Fitting an antibody to a fungal profilin

A surface that mixes positive charges, greasy side chains and exposed backbone poses an awkward chemical problem. A binder gains by covering the greasy parts, but must compensate the polar groups it pulls away from water. This site on profilin from Rhizoctonia solani had that mixture: lysine, methionine and arginine on strands, bordered by loops carrying leucine, alanine, proline and another arginine.

The profilin sequence: MSYSWPDWANRIKSDAALHHAAIIGKPASPGATGGVWGATEGFTVTPDEEKKIDKAFKEQSLAEGVVLGGTKYMGRTFLQDNLLHGVRTSAPRSEATLVWALKTCYLVTVFDVPTTAQSVIPAVNNLVPYLGG

The starting antibody Fv: VH: QVQLVQSGAEVKKPGSSVKVSCKASGGSSDPYLIHWVRQAPGQGLEWMGEIYPDSGSADYNQRFKGRVTITADESTSTAYMELSSLRSEDTAVYYCARRDLEERGGIIDIWGQGTLVTVSS VL: DIVMTQTPLSLSVTPGQPASISCRSSQSLLDSRGNNQLHWYLQKPGQSPQLLIYEASNRFSGVPDRFSGSGSGTDFTLKISRVEAEDVGVYYCMQLFETPYTFGQGTKLEIK

Structure prediction before any mutation:
């Protein structure tokens, strides 16, 4: 079955019990954005937010964190060089993000308790081969 | 048992910069955030920003956009707040405060002693 | 920004009498987990702020039981059942719901 990119975002959200998911293309040139290929309903990632994600991975820096759907997440760590873990700066601060840098895209997830990073990582990693990663 | 000890009072001229330090000592190594709050003489409390010392990720009150920089040195357990282009209105006591991270988002329960910064022409 | 409004801004209370301080926010502080991100601090003369009540109604460790907090959403109240001389200072409510975090104007409590 051939999924659209929005279908993939919804599949990832369902399989990993997320609040939000998005798949974002990597930029073709410096200062550009790759654009949002797909996102779950109500989750809007802006061009400025895309640039912050790209900067965090290119610089391997958590200093500026990321903003996703208007919500700021402060970087906690890089788990696997290509996997950023961040924690929300506004209430509820139990909400977290995991962002994968794949070959051609970023995979964004947002979740809160009872869902944990420990449960999200294997669920998403099962799907990564189908996303070109 | 956790303590936050700040650097001493400073007197500054308008247009200069000040850098206040906040050293955490004692307590556990659990993850935490350092917040900066100021209080002008006879006035209320104003939040300036926060930093996650482990990652250096910071968030700022837009009121101070371009003038405040918050940094941390994890190896010395010290956070810093630098305020540039000082004006007389920046005369205040500057506090650091610790927010322990936990499932419910944590609370701010530990404050430094405060650092008086006086800006006079 | 979330605006926090305290009333009254000043109280003069006879020792042993009750005191009540109101705090209102410009938007709900109730998060999606059901917790009110509203906290009360006391700043005694010459001291740093100290936490009294967290999440609207929970007394912080070491805080006397004459202090209590109540309310939800946008309207919150701090009560002192019997004011003592050591309670003198300025009381602040603070929201930790979203940045920039904001405080009420403060309520100065004095002994009459």
């Amino acid at each position: 079955m051939s999924y659209s990119w929005p279908d993939w975002a919804n599949r990832i959200k369902s399989d990993a019990a997320l609040h939000h998911a998005a798949i974002i293309g990597k930029p073709a040139s410096p200062g550009a954005t790759g654009g949002v290929w797909g996102a779950t309903e109500g989750f809007t990632v802006t061009p400025d937010e895309e640039k912050k994600i790209d900067k965090a991975f290119k610089e391997q820096s958590l200093a500026e964190g990321v903003v996703l759907g208007g919500t700021k997440y402060m970087g906690r760590t890089f788990l696997q060089d290509n996997l950023l873990h961040g924690v929300r700066t506004s209430a509820p601060r139990s909400e977290a993000t995991l962002v994968w840098a794949l070959k051609t895209c970023y995979l964004v997830t947002v979740f809160d308790v009872p869902t944990t990073a420990q449960s999200v990582i294997p669920a998403v990693n099962n799907l990564v081969p189908y996303l070109g990663g | 048992q956790v303590q936050l000890v700040q650097s001493g009072a400073e007197v500054k001229k308008p247009g200069s910069s000040v850098k206040v330090s906040c050293k955490a000592s004692g307590g556990s190594s659990d993850p935490y955030l350092i917040h900066w709050v100021r209080q002008a003489p006879g006035q209320g409390l104003e939040w300036m920003g926060e930093i996650y010392p482990d990652s250096g990720s910071a968030d700022y009150n837009q009121r101070f956009k371009g003038r405040v920089t918050i940094t941390a040195d994890e190896s010395t357990s010290t956070a810093y707040m630098e305020l540039s282009s000082l004006r007389s209105e920046d005369t205040a006591v500057y506090y650091c405060a610790r927010r322990d991270l936990e499932e419910r988002g944590g609370i701010i329960d530990i404050w430094g002693q405060g650092t008086l910064v006086t800006v006079s022409s | 920004d979330i605006v926090m409004t305290q009333t009254p801004l000043s109280l003069s209370v006879t020792p042993g009498q009750p005191a009540s301080i109101s705090c209102r926010s410009s938007q709900s502080l109730l998060d999606s987990r059901g917790n009110n991100q509203l906290h009360w601090y006391l700043q005694k003369p010459g001291q740093s702020p100290q936490l009294l009540i967290y999440e609207a109604s929970n007394r912080f460790s070491g805080v006397p039981d004459r202090f209590s907090g109540s309310g939800s959403g946008t309207d919150f109240t701090l009560k002192i059942s019997r004011v003592e001389a050591e309670d003198v200072g300025v009381y602040y409510c603070m929201q930790l719901f979203e940045t920039p975090y904001t405080f009420g104007q403060g309520t100065k409590l004095e002994i009459k």

All structures and outcomes here were computed predictions, and none was tested in the lab. Antibody residues are marked VH or VL for the heavy or light variable domain and numbered sequentially along each chain; unmarked residues belong to profilin.

In the starting model, the VH CDR2 loop lay against Leu62, Ala63 and the stretch from Lys72 to Arg76, while VL loops met Ala91 and Pro92. Each new design was made from the best so far, the working design, and compared with it.

In silico, VH Asp59→Tyr lowered predicted affinity for profilin. The aspartate had formed a salt bridge with Lys72, which a neutral tyrosine cannot replace. Losing that pairing was a plausible cause, although the mutant could not be placed reliably on the target.

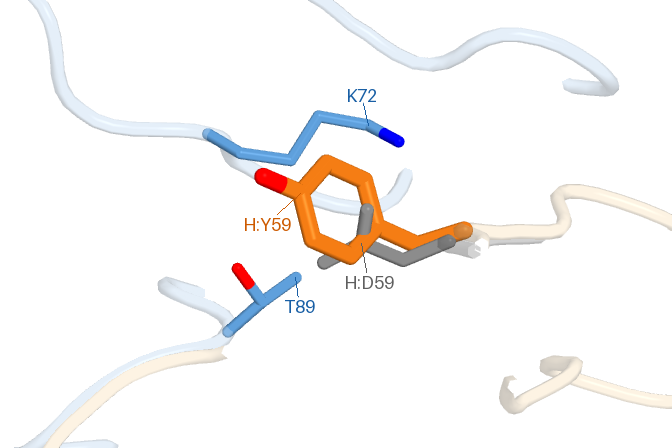
VH Asp59→Tyr overlaid on the earlier pose near Lys72 and Thr89, with the old side chain gray, the new one orange and target residues blue. Throughout, dashed lines are the polar contacts of just the one model drawn; the text counts only contacts that most of the models share.

Introducing VH Tyr52→Ala/VL Phe97→Val was predicted to weaken binding. VH Tyr52 had rested against Met74 and Arg76 and hydrogen-bonded to the latter, while VL Phe97, in CDR3, had covered Ala91 and bonded to it backbone to backbone. No trustworthy pose emerged, and removing either aromatic ring could have done the damage.

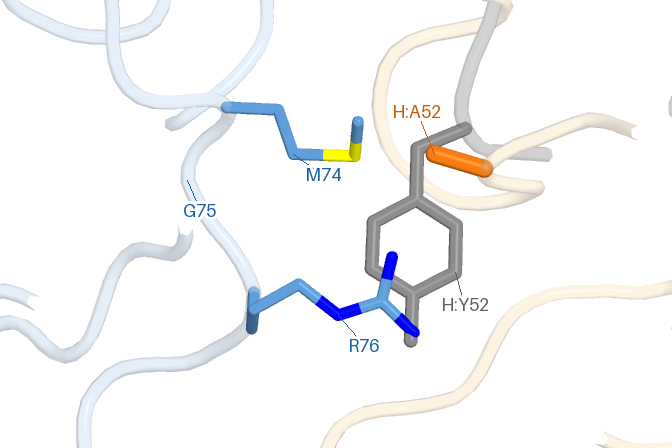
VH Tyr52→Ala beside profilin's Met74, Gly75 and Arg76.

The variant VH Leu33→Ala/VH Ser55→Val, assessed against profilin, showed a loss in computed affinity. The CDR1 leucine had touched Met74, and the CDR2 serine had met Leu62 while hydrogen-bonding to the Gly75 backbone. Alanine offers less hydrophobic surface and valine has no hydroxyl, but the new arrangement was uncertain and their effects could not be separated.

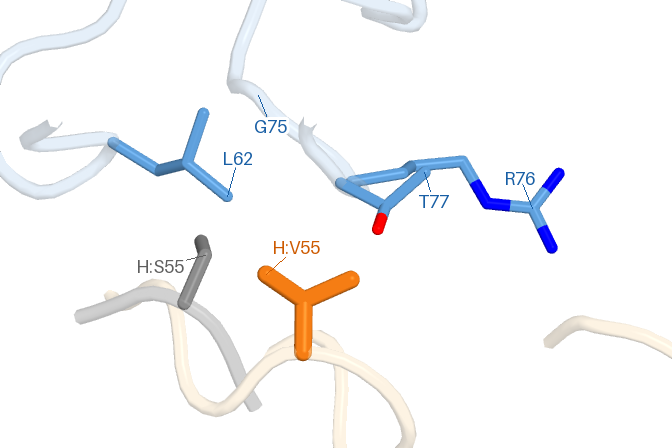
VH Ser55→Val with profilin's Leu62, Gly75, Arg76 and Thr77.

In the model, VH Ser55→Leu alone reduced affinity. Leucine might seem a natural partner for Leu62, but it cannot keep the serine's hydrogen bond to Gly75. Although no dependable structure resulted, this and the valine design suggested that the position suited a small, polar side chain.

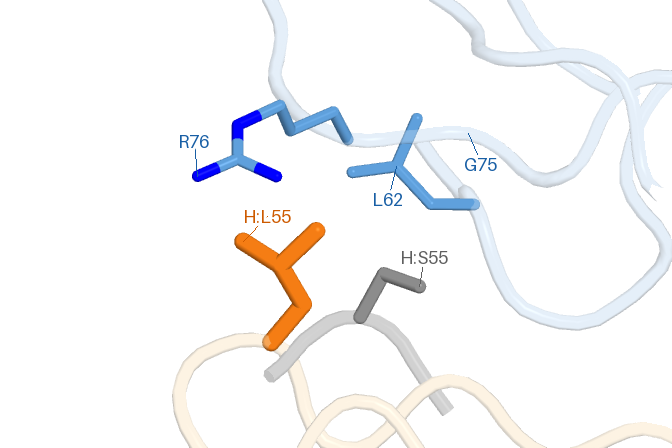
VH Ser55→Leu near profilin's Leu62, Gly75 and Arg76.

Making VH Ile51→Leu/VH Ser57→Lys lowered predicted binding. VH Ile51 had only grazed Met74, whereas VH Ser57 had nestled against Ala63 and Met74 and hydrogen-bonded to the Leu62 backbone. A long, positive lysine may have fitted poorly there, but with paired mutations and an unresolved pose, that remained a guess.

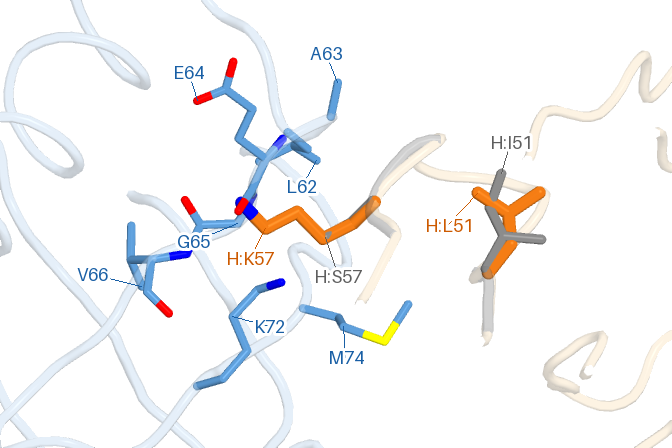
VH Ile51→Leu/VH Ser57→Lys overlaid on the earlier pose, with target residues including Leu62, Ala63, Lys72 and Met74.

For the variant VH Tyr52→Glu, the calculation returned a loss in affinity. Glutamate could in principle pair with Arg76, but the tyrosine had already hydrogen-bonded to that arginine while lying against it and Met74. The mutant's contacts could not be established. As with alanine here, the missing ring was a reasonable suspect.

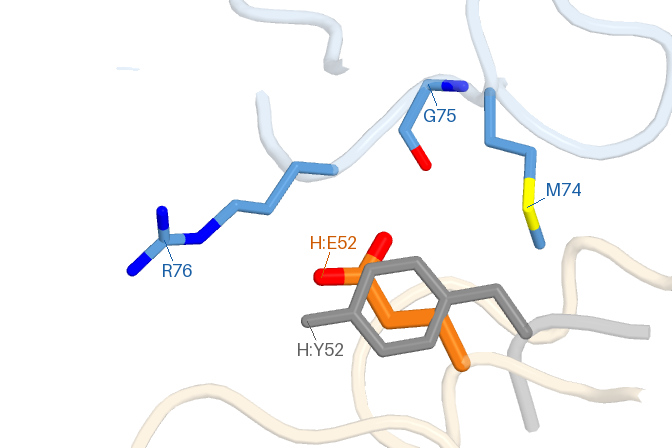
VH Tyr52→Glu alongside profilin's Met74, Gly75 and Arg76.

In silico, VL Leu96→Ser raised expected affinity. This CDR3 position only brushed Ala91 before and after, and nearby VL Tyr101 lost its hydrogen bond to the Thr89 backbone, so the contacts did not explain the gain. The mutation was carried forward into the working design.

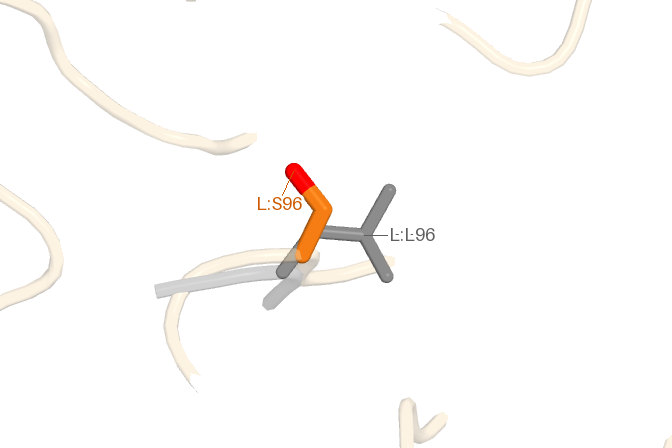
VL Leu96→Ser, with no target residue close enough to draw.

Introducing VH Ala58→Pro/VH Glu103→Lys was predicted to weaken binding sharply. In the working design, VH Ala58 had lightly touched Ala63, Lys72 and Met74, and VH Glu103, in CDR3, had leaned on Val113. Proline may have distorted CDR2, or the charge reversal may have been unwelcome at a site rich in positive residues. There was no reliable pose to help decide.

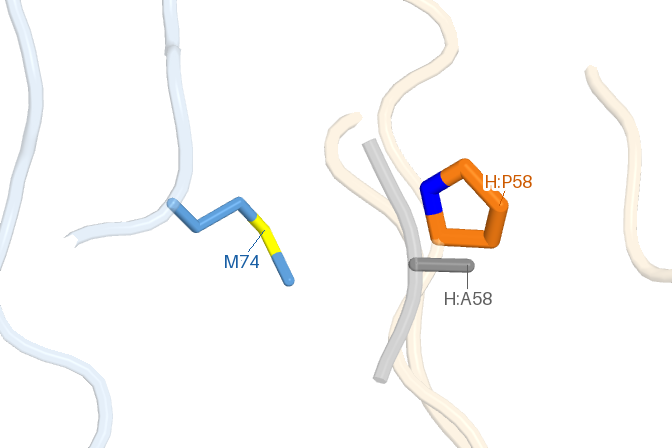
VH Ala58→Pro near profilin's Met74.

The variant VH Ala58→Gly showed essentially no change in computed affinity. Where alanine had made only glancing contacts, glycine hydrogen-bonded to Lys72 through its backbone. The methyl group therefore seemed dispensable, but with no clear gain, alanine stayed.

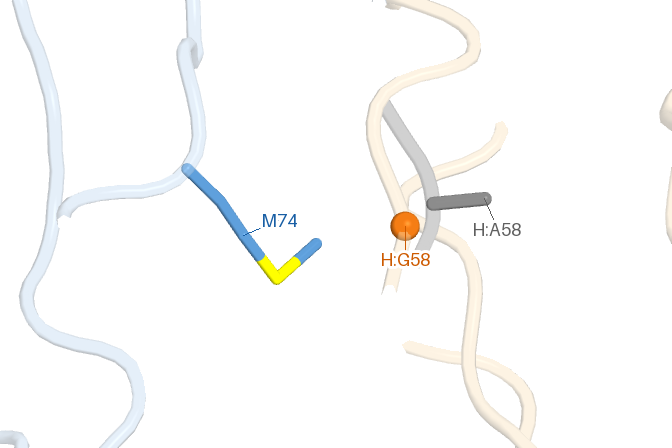
VH Ala58→Gly near profilin's Met74.

In the model, VH Ser57→Lys/VL Asp31→Trp caused a large drop in affinity. The serine had been hydrogen-bonding to the backbone of Leu62 and Gly75, and the aspartate, in VL CDR1, had sat against Ala91 and Pro92. Both replacements were much bulkier, so crowding was plausible, though the complex could not be modelled with confidence. Lysine at this position had again been tested only alongside another mutation.

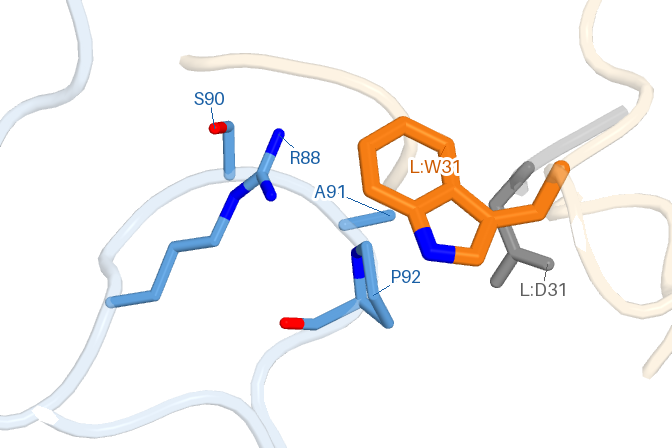
VL Asp31→Trp overlaid on the earlier pose beside profilin's Arg88, Ser90, Ala91 and Pro92.

Making VH Pro31→Asp/VL Tyr101→Phe strengthened predicted binding. In VH CDR1, the proline had simply rested against Arg76, and the aspartate now formed a salt bridge with it. In VL CDR3, phenylalanine gave up the tyrosine's hydrogen bond to Arg93 and only skimmed Thr89 and Arg93. The new charge pair was an appealing explanation, but neither mutation was tested alone. Both joined the working design.

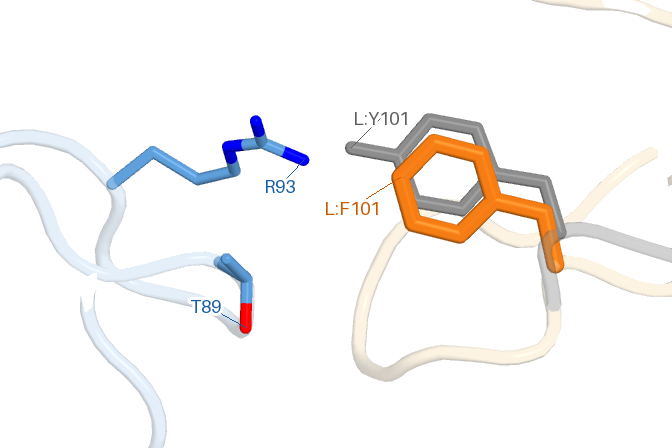
VL Tyr101→Phe with profilin's Thr89 and Arg93.

The variant VH Glu50→Leu came out with a large loss in predicted affinity. Leucine preserved this CDR2 position's contact with Met74 but gave up its salt bridge to Arg93. Packing also disappeared between VH Leu33 and Met74, VL Arg33 and Val113, and VL Phe97 and Ala91. The carboxylate had probably helped to seat the interface, perhaps by offsetting the repulsion between Arg93 and nearby VH Arg99.

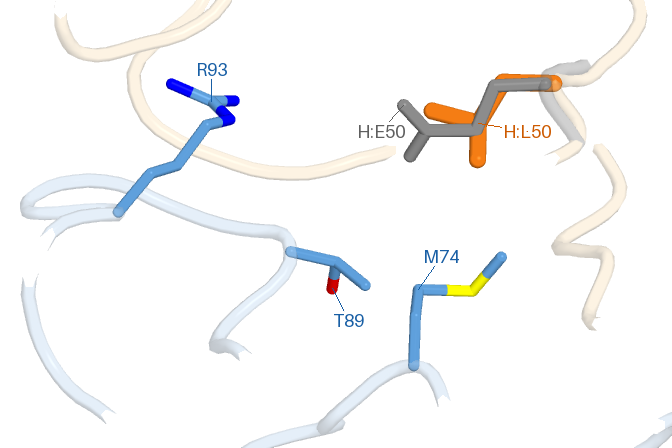
VH Glu50→Leu among profilin's Met74, Thr89 and Arg93.

In silico, VH Ser57→Ala lowered expected affinity. Removing the hydroxyl erased the hydrogen bonds to the Leu62 and Gly75 backbone, and close packing against those residues and Met74 dwindled to a light touch. VH Ser55 also lost contact with Leu62, and VH Ala58 lost its backbone bond to Ala63. Since alanine is small too, the result implied that the hydroxyl itself helped hold the loop against profilin.

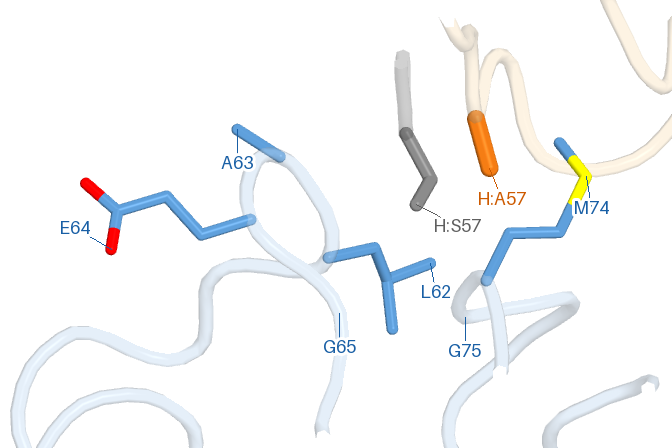
VH Ser57→Ala with target residues including Leu62, Ala63, Met74 and Gly75.

Introducing VL Phe97→Leu was predicted to reduce binding. The backbone hydrogen bond with Ala91 survived, but the packing against that residue did not, and VL Arg33 came away from Pro92. Together with the earlier valine design, this suggested that a broad ring covered the target's loop better than a branched hydrophobic side chain.

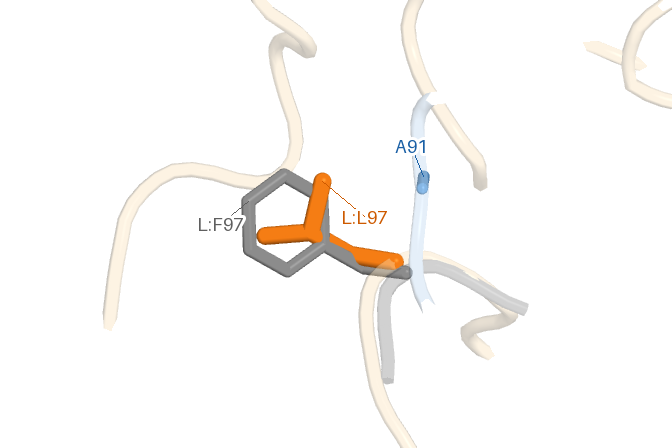
VL Phe97→Leu next to profilin's Ala91.

For the variant VL Thr99→Glu, computed affinity was about the same. The CDR3 threonine had grazed Thr89, and glutamate also brushed Arg93 without forming a salt bridge. VL Arg33 gained a hydrogen bond to the Val113 backbone, to no evident benefit. Merely placing an acid near an arginine was apparently not enough, and threonine stayed.

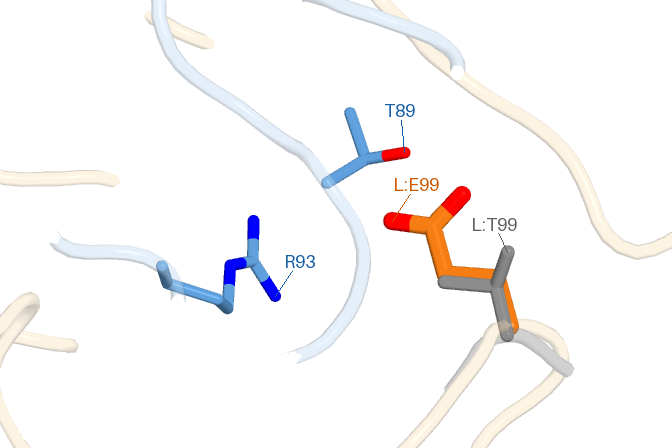
VL Thr99→Glu near profilin's Thr89 and Arg93.

In the model, VL Gln37→Tyr increased affinity. The CDR1 glutamine had contacted Ala91, and tyrosine kept that contact while reaching Arg93, whose flat, charged end is generally a good partner for an aromatic ring. The surroundings shifted too. VH Leu33 moved from Met74 to Thr89, VH Glu50 exchanged its Arg93 salt bridge for packing and a hydrogen bond with Thr89, and VL Arg33 left Pro92. The gain may have reflected this whole rearrangement, which still gave VH Glu50 a polar role that leucine could not fill. The tyrosine entered the working design.

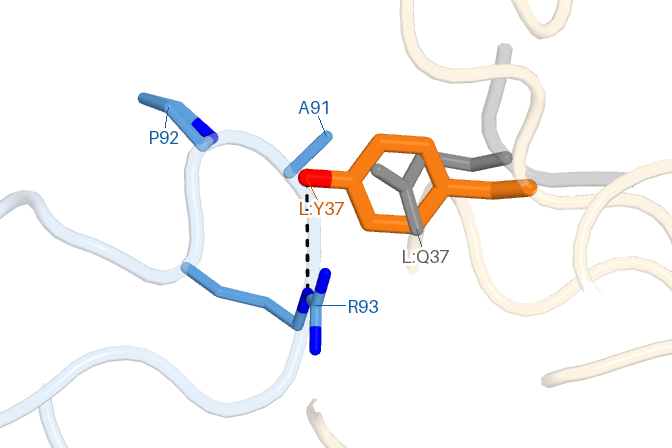
VL Gln37→Tyr beside profilin's Ala91, Pro92 and Arg93.

Making VL Thr99→Ser left predicted binding essentially intact. Both side chains made only faint contact with Ser90, consistent with a position that contributed little whether it held threonine, glutamate or serine. The mutation was not kept.

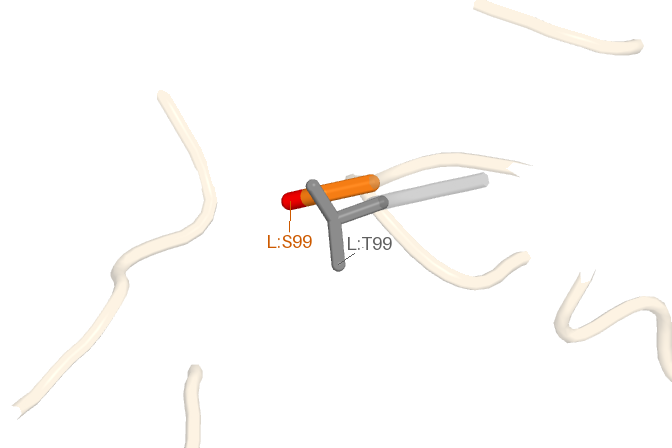
VL Thr99→Ser, with no target residue near enough to show.

The best design overall combined VH Pro31→Asp with VL Gln37→Tyr/VL Leu96→Ser/VL Tyr101→Phe. It was predicted to bind far better than the starting antibody, with moderate confidence in the modelled interface.

Its sequence: VH: QVQLVQSGAEVKKPGSSVKVSCKASGGSSDDYLIHWVRQAPGQGLEWMGEIYPDSGSADYNQRFKGRVTITADESTSTAYMELSSLRSEDTAVYYCARRDLEERGGIIDIWGQGTLVTVSS VL: DIVMTQTPLSLSVTPGQPASISCRSSQSLLDSRGNNYLHWYLQKPGQSPQLLIYEASNRFSGVPDRFSGSGSGTDFTLKISRVEAEDVGVYYCMQSFETPFTFGQGTKLEIK

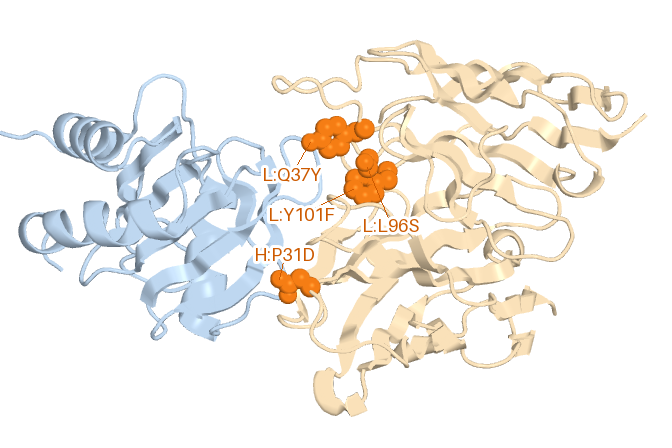
The whole final complex, with profilin pale blue, the antibody pale orange and side chains that differ from the start as orange spheres.

Taken together, the predictions favored acids placed where they could pair directly with profilin's positive residues. In the best design, VH Asp59 met Lys72, VH Asp31 met Arg76 and VL Glu55 met Arg93, although VH Asp31 arrived with a partner mutation and VL Glu55 was never varied. At VH position 50, the models preferred glutamate, which could touch Met74 while bonding to Arg93 or Thr89.

They also favored small hydroxyl side chains at VH Ser55 and VH Ser57, facing the exposed backbone of Leu62 and Gly75. Aromatic rings suited the contacts on either side: VH Tyr52 against Arg76, VL Phe97 against Ala91, and VL Tyr37 across Ala91 and Arg93. Serine did better than leucine at VL position 96 for no visible reason, while VL position 99 tolerated both replacements tried.

The changes to avoid, according to these predictions, were swapping the interface acids for hydrophobic residues, replacing those aromatic rings with smaller side chains, and stripping the hydroxyls from the VH CDR2 serines. Designs that added lysine also fared poorly, though always with a second mutation present. The modelled site rewarded a binder that paired its charges, hydrogen-bonded to its backbone and laid rings against its arginines and the Ala91 loop.